Interviewer: The target is bacterial bile acid 7-dehydroxylase 2: MDIDGQVALVSGGASGLGEATARHLAELGADVAILDRDGARAAQVAADIGGYSQQCDITEENAVAAGVTSAMARFGQAPRIVVNCAGIGVAARIVGREGKVSTPLFRHVLEVNLFGTYNVMTYAAQAMMDLPPLDTGERGVIINTASAAYEDGQIGQAAYAASKGAIASMTLPAAREFAKLGVRVMTIAPGLFETPMMEELPPETVAGIVENIPFPHRLGQPEEYAHLAADIARNAYLNGTVIRLDGAVRLPLR

The starting minibinder is: GKYYNETVYREDGSVYVRVSPVGVDDPDDFFLVEFDPEDPDDIEPDDTEEQIKIKALKVLAYMQ

Computed backbone of the complex, before any changes:
Amino acid sequence: MDIDGQVALVSGGASGLGEATARHLAELGADVAILDRDGARAAQVAADIGGYSQQCDITEENAVAAGVTSAMARFGQAPRIVVNCAGIGVAARIVGREGKVSTPLFRHVLEVNLFGTYNVMTYAAQAMMDLPPLDTGERGVIINTASAAYEDGQIGQAAYAASKGAIASMTLPAAREFAKLGVRVMTIAPGLFETPMMEELPPETVAGIVENIPFPHRLGQPEEYAHLAADIARNAYLNGTVIRLDGAVRLPLR
Amino acid sequence: GKYYNETVYREDGSVYVRVSPVGVDDPDDFFLVEFDPEDPDDIEPDDTEEQIKIKALKVLAYMQ
Repeated sequence: MDIDGQVALVSGGASGLGEATARHLAELGADVAILDRDGARAAQVAADIGGYSQQCDITEENAVAAGVTSAMARFGQAPRIVVNCAGIGVAARIVGREGKVSTPLFRHVLEVNLFGTYNVMTYAAQAMMDLPPLDTGERGVIINTASAAYEDGQIGQAAYAASKGAIASMTLPAAREFAKLGVRVMTIAPGLFETPMMEELPPETVAGIVENIPFPHRLGQPEEYAHLAADIARNAYLNGTVIRLDGAVRLPLR
Repeated sequence: GKYYNETVYREDGSVYVRVSPVGVDDPDDFFLVEFDPEDPDDIEPDDTEEQIKIKALKVLAYMQ
């Protein structure tokens, strides 16, 4: 679909890949709504782009439904472009010291990454049902975020990799269910990107991480994720698959 | 920065580094790394809290 004049919704849009995506979609002419737990930062980004923000915990189904409804009320139309960037990372052994288990952390990661993504996809698709199809036949596109770790999971990443693998796996069945609606579902699996958390690392530590990235021999820029999200939105034949955006990295054991 | 971290020494001997966004009052909004101080691949006996923080941020860098 053409992006200019569309309504977009970005979860996790207050920072990192989500912020870059929100800013890029607005630059391309979309009306952008941001959902984020960080309401103050989301409001700053929204103000910068002439958009809308709502503080939202995506694990709370009713908060997500309200966030979609309020975006629609603000812009006069349901979002056609939805990008799920919200998530957390936890590294913990399955069984640790003295036989300690990490089952509560496992549950928590799945609640945020998997159930949160599913909640946003659910209520976005529900709202898209009432939209007329565009000239392409599309009603909308939903872009979810996995990770290279869904295939390359490191020691301690069982919960994270499981959550991101589940996001990747539900792409095709969601795309098939939504085909009659003209709603596409795609997943981006990012590699290693410049983020605020990465900026706190010493340069020598960052250089060590970059050694495993064949080409381009650097971290990805958040804008490169945003460009792919926009390219997915603009190319109606991209449906039901996962794209790694990773500089050909494969994550090391640890 | 945009994040603050807290090193927690657990009774079972494990070491948690919890990383949370500054100015967000949500106890469930965090990243976390668990270390075993008796595993040399995790942390060393002489590591300072700053070195433990850097190791945790490196682990989190692979998960954004």

All structures and binding changes here are computed predictions, not measurements.

In the binder, loop residue Tyr3 rests against the target's Met197. How does Y3R stack up against the starting design?

Designer: Ahead of it in predicted binding, so this variant becomes the template for further replacements. Arg3 lies against the target's Pro196 and Arg41, despite the latter's like charge, and the binder's Tyr4 takes over the Met197 contact. That rearrangement may matter more than the arginine itself.

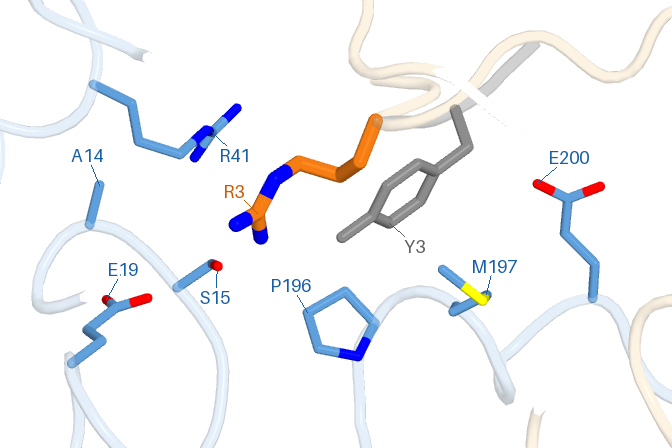
Y3R, with the old side chain in gray, the new one in orange, and target residues including Arg41, Pro196 and Met197 in blue. Throughout, dashed lines are the polar contacts of just the one model drawn; the description keeps to bonds found in a majority of the models.

Interviewer: Tyr16, on the binder's second strand, hydrogen-bonds to the target's Lys100. Does the binder attach better after Y16I?

Designer: No, it is predicted to attach about as before, and the template keeps Tyr16. Isoleucine makes no lasting target contact, but the binder's Glu34 gains a salt bridge to Lys100, which may compensate.

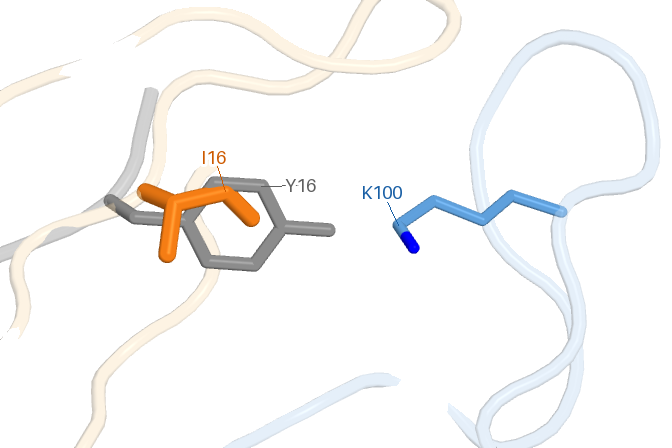
Y16I beside the target's Lys100.

Interviewer: Asp39, in a binder loop, forms a salt bridge with the target's Arg93. Which way does D39N move binding?

Designer: Neither way in the predictions, so Asp39 stays. The neutral asparagine only grazes Arg93, suggesting that this salt bridge is dispensable.

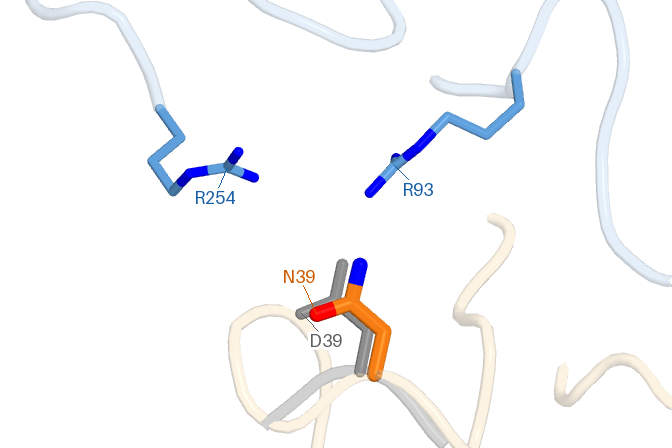
D39N with the target's Arg93 and Arg254.

Interviewer: The binder's loop residue Asp29 lies against the target's Arg37. Suppose I claim that D29Y makes a better binder. Do you agree?

Designer: I agree, it is predicted to bind better, and D29Y joins Y3R in the template. Tyr29 keeps the Arg37 contact and also reaches the target's Ile88, so its ring probably covers more nonpolar surface. Elsewhere, the binder's Arg3 and Tyr4 gain backbone hydrogen bonds to the target's Glu200, and the binder's Leu60 meets the target's Gly89.

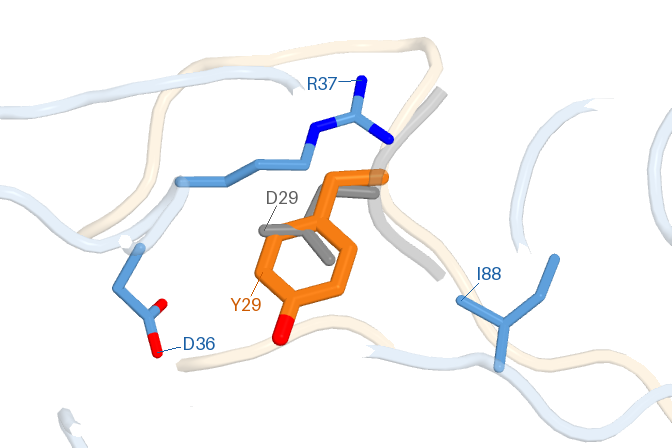
D29Y with the target's Asp36, Arg37 and Ile88.

Interviewer: Phe31, on the binder's third strand, sits against the target's Ile88, Gly89 and Met197. What does F31T do to recognition?

Designer: Predicted recognition suffers severely, so Phe31 stays. Threonine hardly reaches Gly89 and Met197 and loses Ile88, while the backbone bonds to the target's Glu200 and the binder's Leu60 contact with Gly89 also disappear. The large ring probably fills a hydrophobic space that a small polar side chain leaves empty.

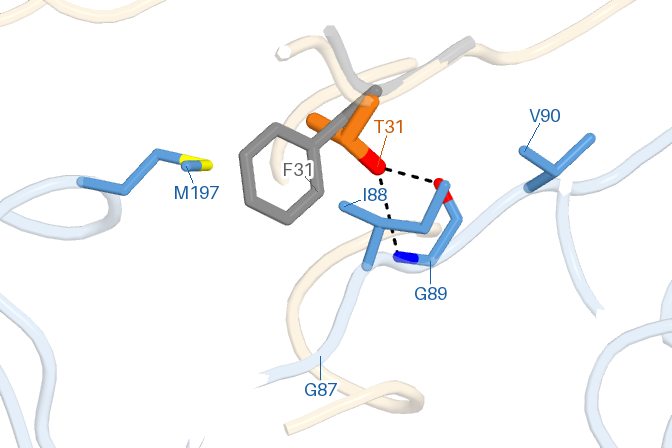
F31T among the target's Ile88, Gly89 and Met197.

Interviewer: Ala61, in the binder's helix, touches the target's Met198. Does A61S compromise recognition?

Designer: No, modelled recognition is essentially unaffected. Serine keeps the Met198 contact, presumably because it is nearly as small as alanine. The template retains Ala61.

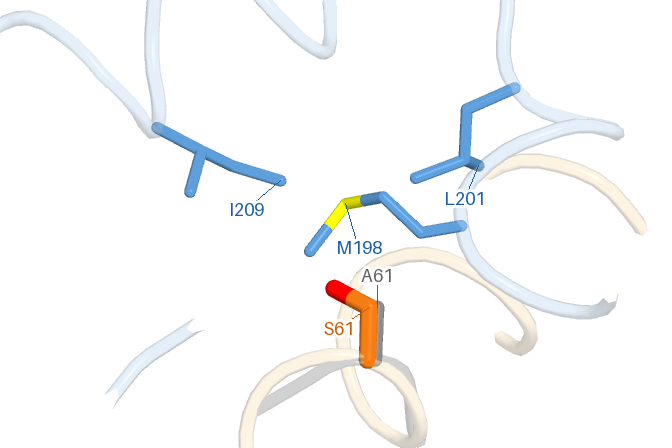
A61S with the target's Met198, Leu201 and Ile209.

Interviewer: Glu11, on the binder's first strand, only brushes the target's Lys100. How does E11K compare with the template?

Designer: Roughly level in computed binding, so it is not carried forward. Lys11 is just as marginal a neighbour of Lys100, which may be why reversing the charge matters so little.

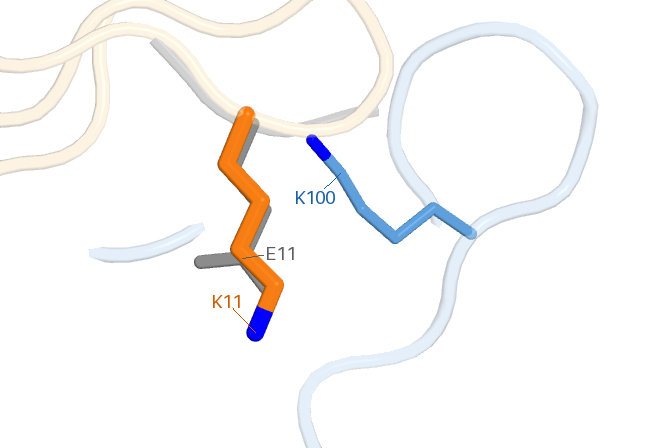
E11K near the target's Lys100.

Interviewer: Back to the binder's Ala61 and its contact with the target's Met198. Is attachment better after A61Y?

Designer: No, the variant is predicted to attach less well, and Ala61 stays. Tyrosine touches the target's Phe193, Met198, Ile209 and Leu219 and hydrogen-bonds to the Phe193 backbone. However, the binder's Arg3 and Tyr4 lose their backbone bonds to the target's Glu200, and its Leu60 leaves the target's Gly89. Since serine is tolerated, bulk is the likely problem: the ring may gain local contacts by shifting how the binder sits.

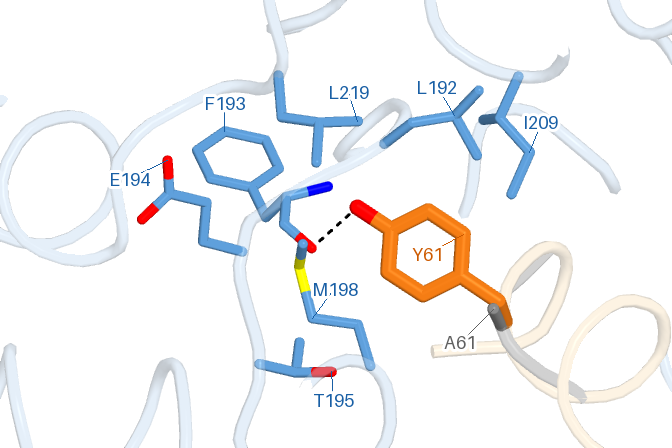
A61Y among the target's Phe193, Met198, Ile209 and Leu219.

Interviewer: The binder's Arg3 touches the target's Pro196 and similarly charged Arg41, with a backbone bond to Glu200. In which direction does R3N take binding?

Designer: The predictions show no clear shift, so Arg3 remains. Asparagine leaves Arg41, stays against Pro196, and hydrogen-bonds to the Pro196 backbone and to Glu200. Losses may offset this, as the binder's Tyr4 gives up its Glu200 bond and its Leu57 parts from the target's Met197.

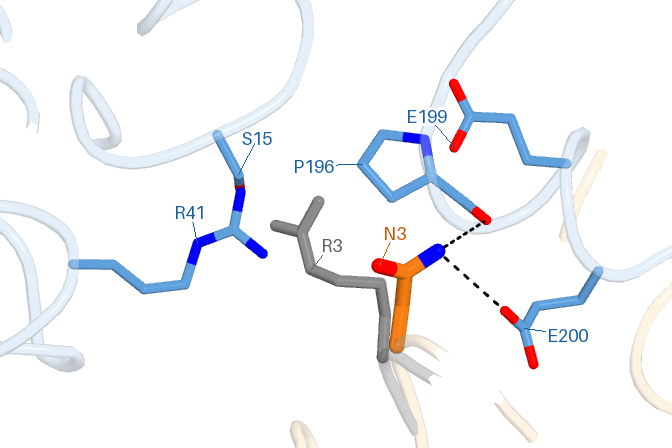
R3N with the target's Arg41, Pro196 and Glu200.

Interviewer: R3D reverses the charge of that same binder arginine. Would you agree that it improves binding?

Designer: I disagree; predicted binding is about equal, and the template is unchanged. Asp3 keeps the contact with the target's Pro196 and the backbone bond to Glu200, although Glu200 shares its charge. With positive, neutral and negative residues faring alike, the earlier gain plausibly comes from removing tyrosine.

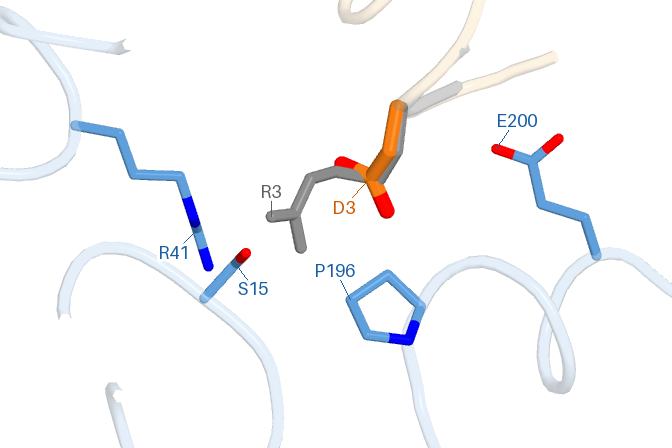
R3D with the target's Arg41, Pro196 and Glu200.

Interviewer: Leu60, in the binder's helix, contacts the target's Gly89 and Met197. How does L60V affect recognition?

Designer: Recognition is predicted to suffer, so Leu60 stays. Valine holds on to Met197 but loses Gly89, probably because it is too short to span both. Its branching near the backbone also generally suits helices less well.

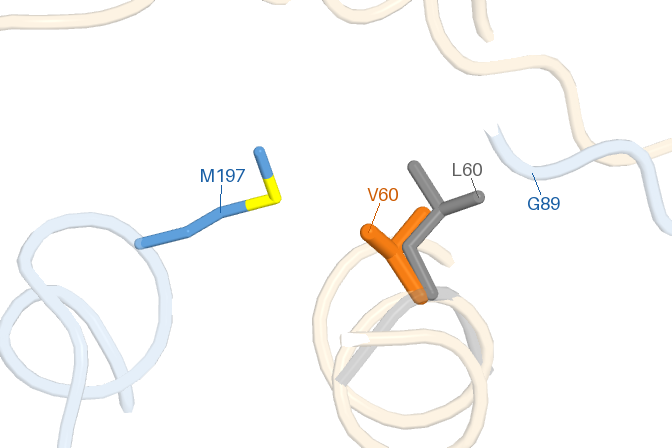
L60V with the target's Gly89 and Met197.

Interviewer: Glu38, in a binder loop, leans on the target's Arg97. Does E38D harm recognition?

Designer: No, computed recognition is much the same. The shorter aspartate forms a salt bridge with Arg97, but the contacts do not explain why that brings no gain. The template keeps Glu38.

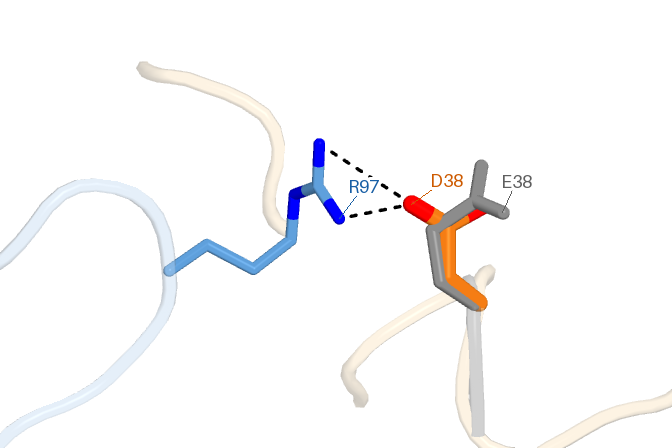
E38D beside the target's Arg97.

Interviewer: The binder's loop residue Asp41 lies against the target's Arg254 and forms a salt bridge with it. Where does D41Y stand against the template?

Designer: About level in predicted binding, so Asp41 stays. Tyrosine still touches Arg254, and the binder's Asp39 picks up a salt bridge to it, perhaps making up for the lost one.

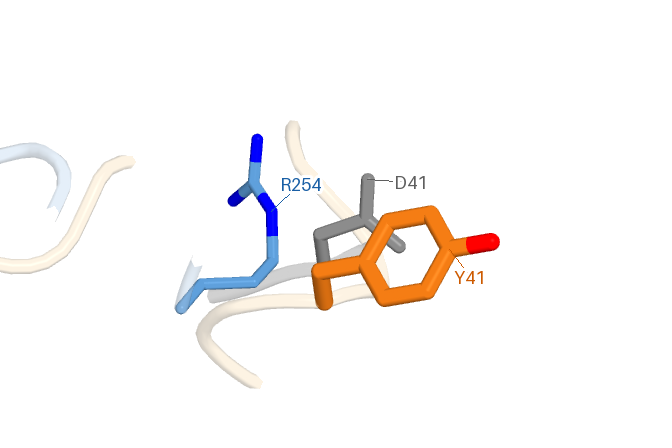
D41Y beside the target's Arg254.

Interviewer: Leu57, in the binder's helix, nestles against the target's Met197 and Leu201. Does L57M make it attach better?

Designer: No, it is expected to attach about as before, and Leu57 is retained. Methionine touches both of those residues, so one flexible hydrophobic side chain seems able to stand in for another of similar size.

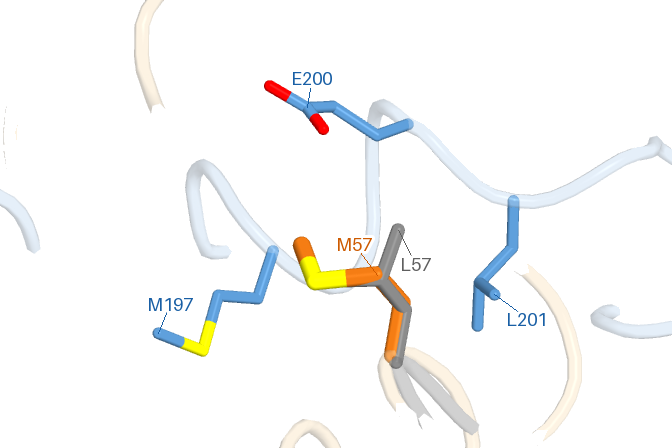
L57M with the target's Met197, Glu200 and Leu201.

Interviewer: Phe30, in a binder loop, rests on the target's His108. Does binding go up or down with F30Y?

Designer: Neither, by prediction, so Phe30 stays. Tyrosine meets His108 too, suggesting that the ring supplies the contact and the hydroxyl adds little.

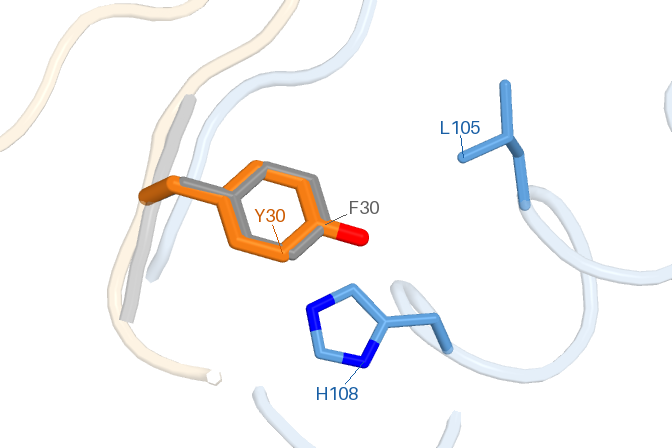
F30Y with the target's Leu105 and His108.

Interviewer: Which design is best overall?

Designer: The template carrying Y3R and D29Y. It is predicted to bind far better than the start, with a confidently modelled interface. Its sequence is: GKRYNETVYREDGSVYVRVSPVGVDDPDYFFLVEFDPEDPDDIEPDDTEEQIKIKALKVLAYMQ

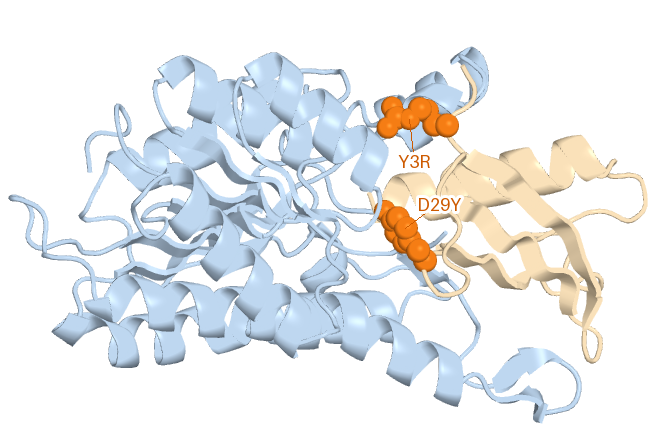
The whole final complex, with the target in pale blue, the binder in pale orange, and the side chains introduced by Y3R and D29Y as orange spheres.

Interviewer: What does this target want from a binder?

Designer: The predictions favor close hydrophobic packing around the target's Ile88, Gly89 and Met197. On the binder, that means a large ring at position 31, leucine's reach at 60, tyrosine at 29, and leucine or methionine at 57. The binder's Leu32 and Glu34 pair with the target's backbone along Gly89 to Ala91, and its Tyr62 and Met63 pack broadly, though no variant tests these four.

The predictions also favor a small residue at binder position 61 and a polar one in place of tyrosine at 3. The individual charge changes at binder positions 11, 39 and 41 make little difference. What they advise against is shrinking the binder's Phe31 or Leu60, or putting a bulky ring at 61, however many new contacts it offers.